Shaping a nanobody against an MmcB family DNA repair protein

The surface this nanobody covers is a patch of mostly nonpolar strand residues, bordered by loops that offer backbone groups and a tryptophan. It belongs to an MmcB family DNA repair protein from Rhodobacterales, and the sequence shown may be one domain of that protein.

Target: MNNLSLKLQAGQLLARGVCRHLLTHNFTSLEEFTPERGKRVDVMAIGPKGEIWVIECKSGREDFRSDHKWRGYLEWCNRFFWAVDDMFPLELLPEDTGLIIADSYGAEVV

Starting nanobody: QVQLVETGGGLVQPGGSLRLSCTASGFTSKNILMTWYRQAPGKQRELVAVISLSTGSTNYTDSVRGRFTISRDNTKNMVYLQMNSLKPEDTAVYYCNVAMDDSWGQGTQVTVSS

Every structure here is computed, and every verdict on binding is inferred from those structures rather than measured. Residues are numbered sequentially along each chain, not by an antibody scheme. All changes are in the nanobody, and each mutant is compared with the working design, the best so far, which begins as the starting sequence.

What happens with L33->S in CDR1 and V50->P in CDR2? The pair is predicted to impair binding severely. The original leucine and valine cover target F33, P35, M44 and I46, whereas the mutant cannot be placed reliably on the target. Serine gives up nonpolar surface and proline may distort its strand, so either could be responsible.

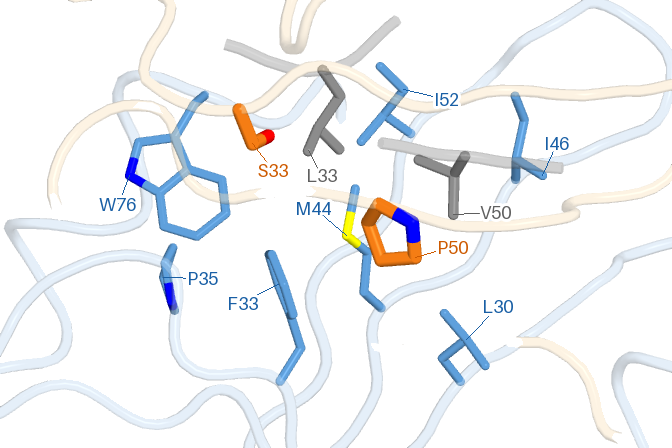
L33->S and V50->P near target F33, P35, M44 and I46, with old side chains gray, new ones orange and target residues blue. Throughout, dashed lines are the polar contacts of just the one model drawn; the text goes by what most predictions agree on, which may be fewer bonds.

How does I32->V in CDR1 fare with M100->E in CDR3? This mutant is less likely to bind, by the model. Isoleucine rests on target P35 and W76, but the shorter valine makes no lasting contact. Methionine lies against target I52, W76, C77 and N78 while its backbone hydrogen-bonds to G50. Glutamate only grazes W76, perhaps because charge suits this site poorly.

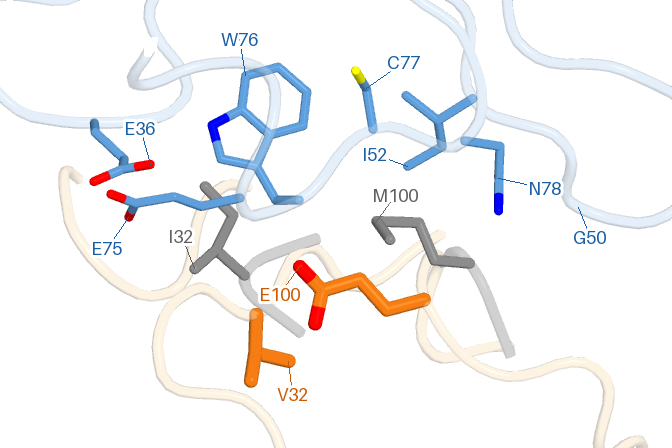
M100->E and I32->V beside target G50, I52, W76 and N78.

What do S54->G and S57->Y do in CDR2? They are predicted to weaken binding. Both serines only skim the target. Tyrosine gains a contact with target F33, but nanobody L33 and S52 stop packing against target P35, suggesting that the loop sits less well.

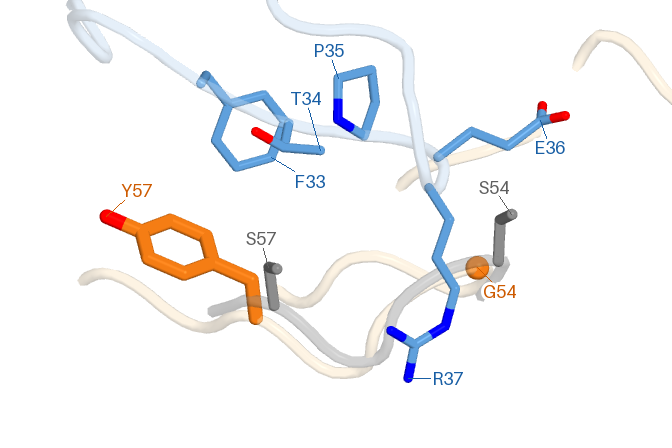
S57->Y and S54->G along target F33 through R37.

Does K30->Y in CDR1, with T55->H in CDR2, make a difference? Predicted binding stays about the same. Lysine brushes target E75 and W76, and tyrosine has no stable contact. Histidine exchanges threonine's hydrogen bond to the target T34 backbone for packing on T34, E36 and R37. Nanobody I32 lets go of target P35 and W76 while nanobody N31 and L33 pick up that tryptophan, so gains may offset losses.

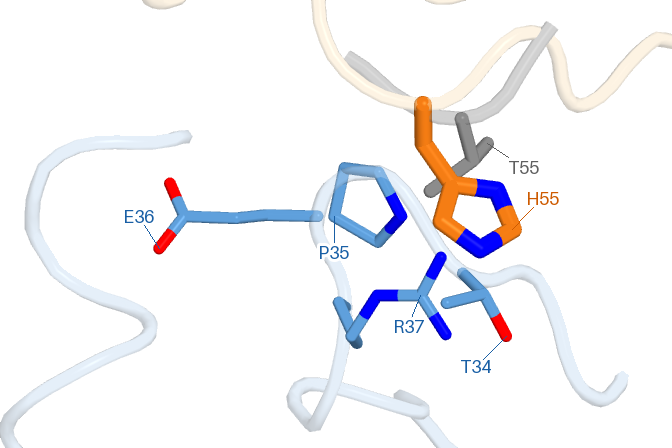
T55->H next to target T34, E36 and R37.

What of I32->N in CDR1 and S57->R in CDR2? Together they are predicted to impair binding. Asparagine replaces packing on target P35 and W76 with hydrogen bonds to E36 and the P35 backbone, while arginine, like serine, hardly engages. Exposed hydrogen bonds compete with water and may not repay the lost nonpolar contact.

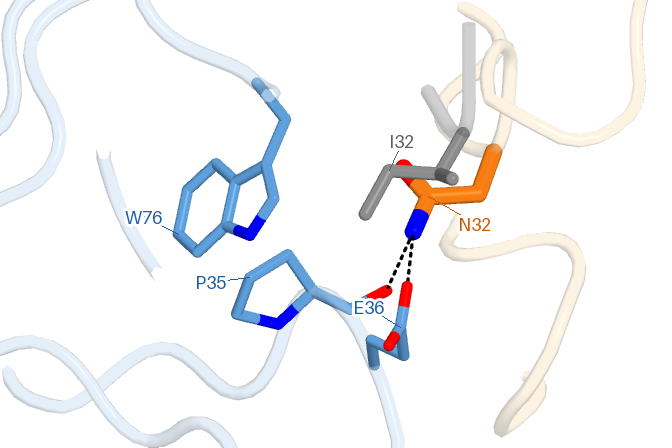
I32->N among target P35, E36 and W76.

How do N59->K in CDR2 and M100->F in CDR3 compare? By the model, the mutant is less likely to bind. Lysine adds target F33 to asparagine's contact with L30. Phenylalanine keeps target C77 and N78 but loses I52, W76 and the backbone bond to G50, possibly because its rigid ring displaces the loop.

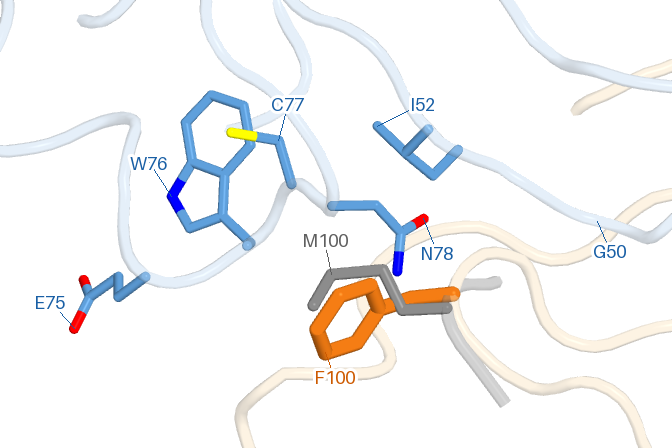
M100->F near target G50, I52, W76, C77 and N78.

What follows from L33->W in CDR1 and T55->N in CDR2? Weaker binding is predicted. Tryptophan spreads over target L30, F33, M44, A45, I46 and I52, but it leaves P35, as does nanobody S52. Asparagine loses the bond to target T34 and the contact with E36. Wider coverage of the strands may come at the expense of the neighboring loop.

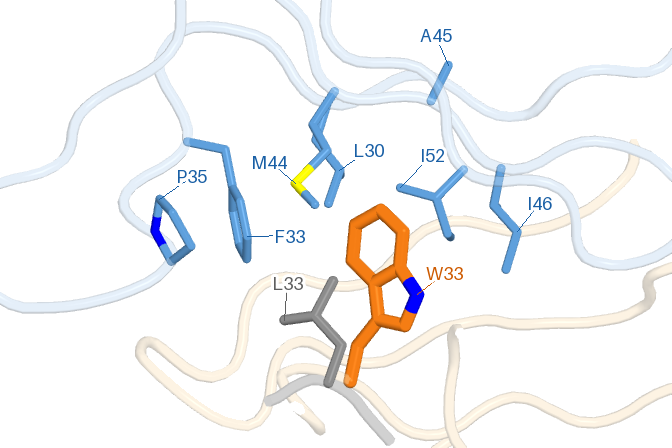
L33->W over target L30, F33, M44, I46 and I52.

And S52->N in CDR2 with N97->S in CDR3? These are predicted to weaken binding drastically, and no dependable binding mode emerges. The original serine nestles against target P35 and hydrogen-bonds to its backbone, while the original asparagine only skirts target G50. Crowding at nanobody position 52 is a plausible cause, though it is not tested alone.

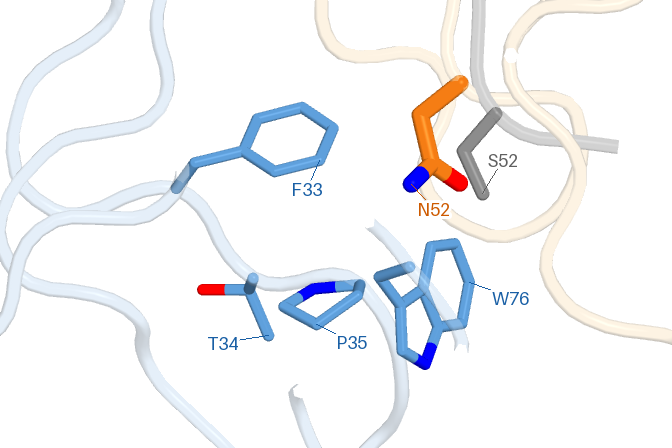
S52->N beside target F33, T34, P35 and W76.

What comes of I32->F in CDR1 and V50->I in CDR2? The combination is predicted to impair binding. Phenylalanine keeps the contacts with target P35 and W76, but isoleucine retains only F33, losing I46. The backbone bond from nanobody M100 to target G50 also disappears, so the added bulk may shift the whole fit.

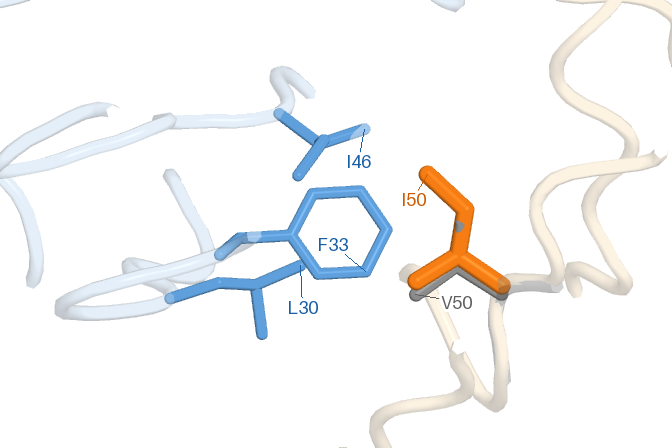
V50->I near target L30, F33 and I46.

Where do S54->D and N59->Q in CDR2 leave things? The model finds little change in the likelihood of binding. Aspartate goes beyond serine's glancing contact, lying against target E36 and bonding to the R37 backbone, and glutamine adds target F33 to L30. The contacts do not explain why these gains bring no benefit.

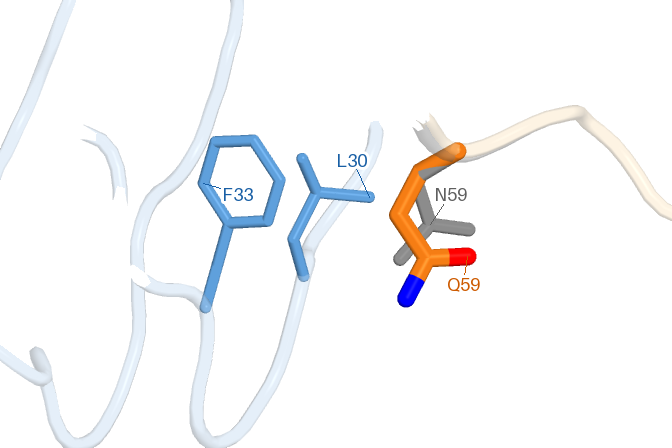
N59->Q beside target L30 and F33.

What is the effect of S54->P in CDR2 and M100->G in CDR3? They are predicted to improve binding, and both enter the working design. Proline scarcely meets target P35 but may stiffen CDR2. Glycine gives up all of methionine's packing, yet keeps the backbone bond to target G50 and adds one to N78. Having no side chain may let the main chain approach more closely.

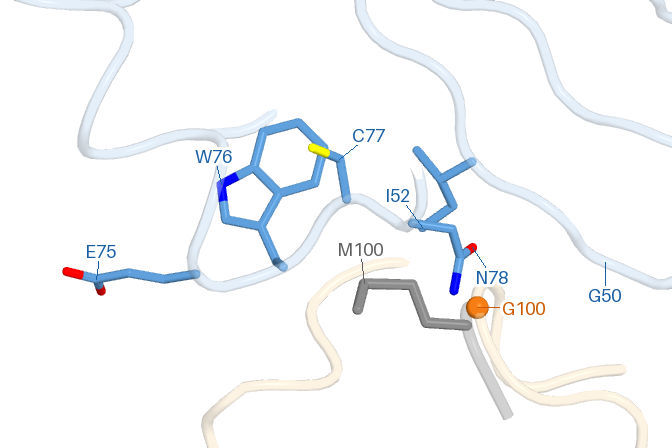
M100->G near target G50, I52, W76 and N78.

How does this working design take S52->T in CDR2 and D101->G in CDR3? It becomes far less likely to bind, by the model. Threonine keeps serine's hold on target P35 and adds F33, while position 101 stays marginal beside target K49 and G50. However, nanobody I32 loses target P35, and nanobody V50 loses target L30 and I46. The extra methyl may act as a wedge, or another glycine may loosen CDR3.

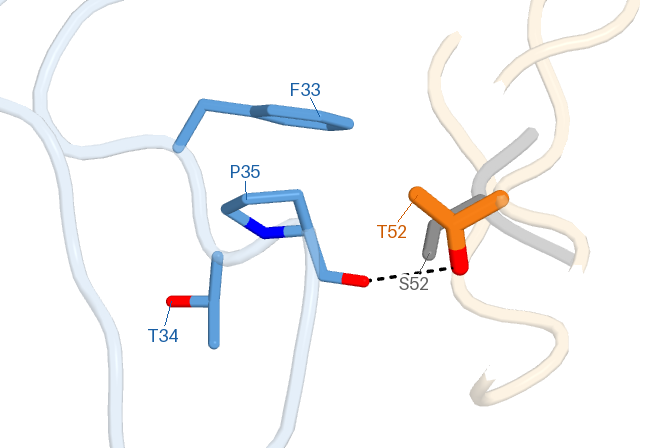
S52->T against target F33, T34 and P35.

What about I32->F in CDR1 with the reversal P54->S in CDR2? The pair is predicted to weaken binding. Phenylalanine adds target E36 to P35 and W76, and serine, like proline, makes only faint contact. The contacts offer no clear reason, although both mutants carrying this phenylalanine fall behind.

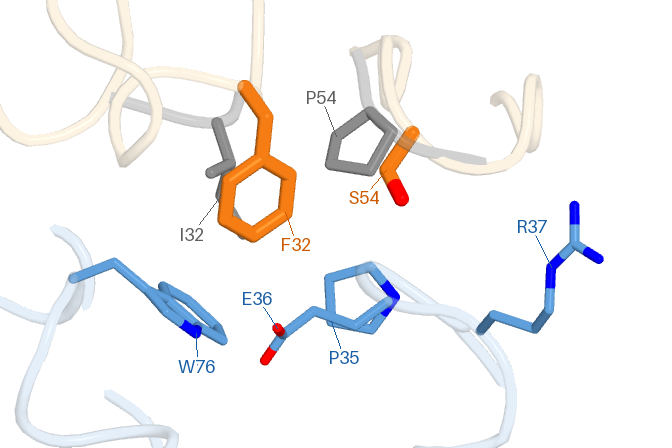
I32->F and P54->S around target P35, E36, R37 and W76.

What results from I32->G in CDR1 and S57->K in CDR2? A large loss of binding is predicted, with no trustworthy placement of the nanobody. Glycine removes the side chain covering target P35 and W76, and lysine replaces a serine that now rests on target F33. Lost packing, a floppier CDR1 or the new charge could each contribute.

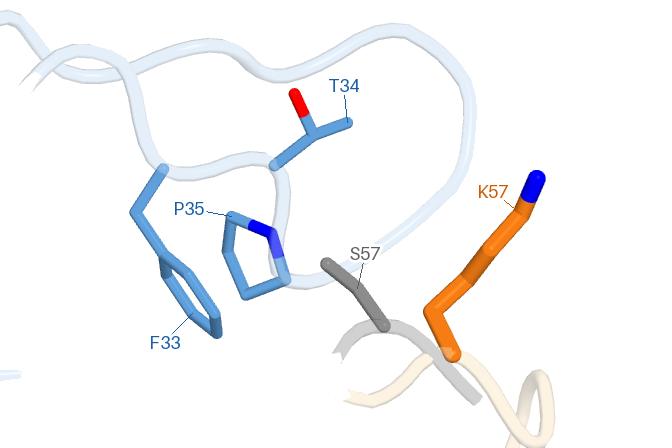
S57->K near target F33, T34 and P35.

How do S52->T and T55->R behave together in CDR2? They are predicted to impair binding greatly. The new threonine keeps target P35 and adds F33 and W76, while arginine keeps E36 but drops the bond to T34. Nanobody I32 loses target P35 and W76, and nanobody V50 loses I46. Similar losses in both S52->T mutants suggest that this site has little spare room.

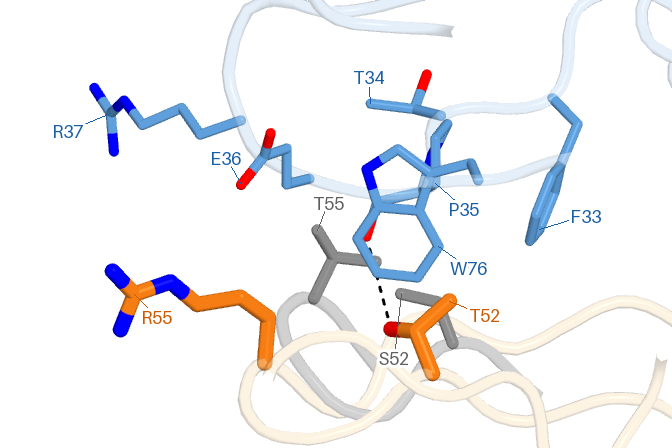
S52->T and T55->R along target F33 through R37, with W76.

What happens with T55->S in CDR2 and G100->L in CDR3? The model rates this mutant less likely to bind. Serine keeps the bond to the target T34 backbone but loses E36. Leucine restores methionine-like packing on target I52, W76, C77 and N78, yet both of glycine's backbone bonds vanish. Those bonds may matter more here than side-chain burial.

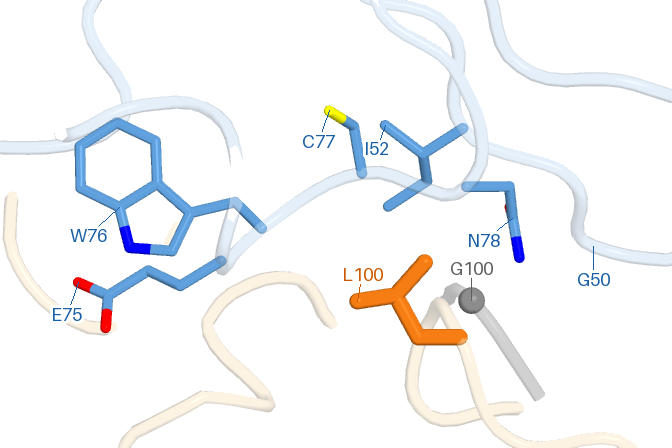
G100->L near target G50, I52, W76 and N78.

What do N59->Y in CDR2 and A99->G in CDR3 bring? They are predicted to strengthen binding, and the working design takes both. Tyrosine lies across target T28 and L30, where asparagine met L30 and F33, and its broad ring plausibly suits this strand surface. Glycine largely gives up alanine's contact with target I52. Packing on target F33 passes from nanobody L33 and V50 to S52, suggesting a small resettling that either change could cause.

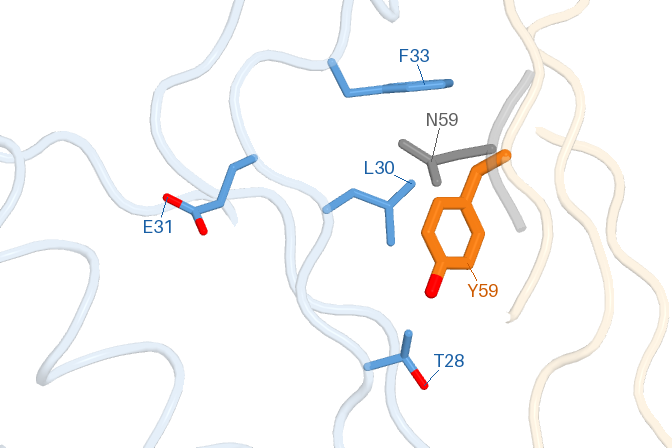
N59->Y beside target T28, L30 and F33.

How does T55->S fare with S57->E in CDR2? This pair is predicted to improve binding and joins the working design. Serine keeps threonine's bond to the target T34 backbone and its contact with E36, and also packs on T34. Glutamate preserves position 57's contact with target F33 and bond to the T34 backbone, adding packing and a hydrogen bond to the T34 side chain. The backbone of nanobody P54 now bonds to target R37. This richer network probably helps, though neither change is isolated.

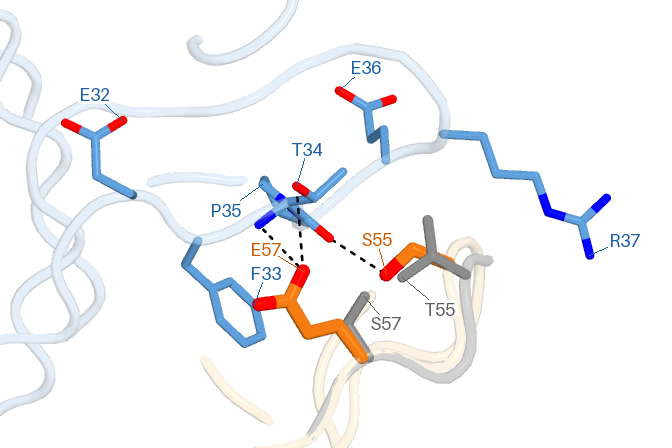
T55->S and S57->E along target E32 through R37.

That mutant is the best overall, carrying S54->P, T55->S, S57->E, N59->Y, A99->G and M100->G. Its interface is modelled with confidence, and it is predicted to bind far better than the starting nanobody.

Final nanobody: QVQLVETGGGLVQPGGSLRLSCTASGFTSKNILMTWYRQAPGKQRELVAVISLPSGETYYTDSVRGRFTISRDNTKNMVYLQMNSLKPEDTAVYYCNVGGDDSWGQGTQVTVSS

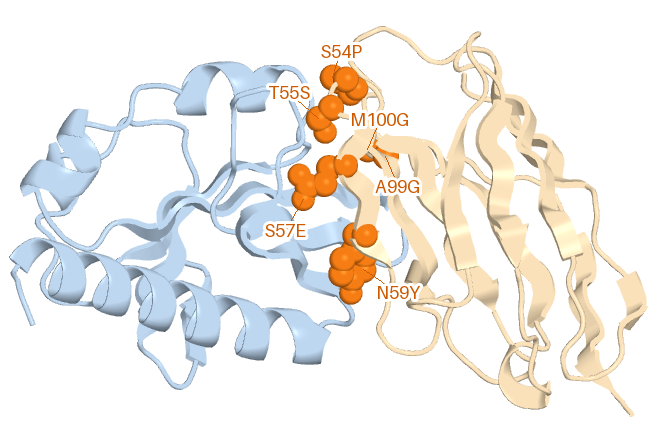
The whole final complex, with the target pale blue, the nanobody pale orange and side chains that differ from the start as orange spheres.

The predictions favor moderate nonpolar side chains at the center: nanobody I32 on target P35 and W76, L33 on target M44 and I52, and V50 on target I46. In CDR2 they favor a small serine at 52 against target P35, proline at 54, serine and glutamate at 55 and 57 to hydrogen-bond with target T34, and tyrosine at 59 over target T28 and L30. In CDR3 they favor glycines at 99 and 100, the latter bonding through its backbone to target G50 and N78. Framework residues Y37, Q44, L47 and W104, never varied, support the interface at target G47 and P48, N26, T28 and I46, and K49, respectively.

The predictions argue against replacing nanobody residues 32, 33 or 50, enlarging 52, putting a basic or aromatic residue at 57, or putting a bulky or charged one at 100. Since changes always come in pairs, these preferences are inferences. Throughout, the model appears to reward a close fit against the target's loops more than added contact alone.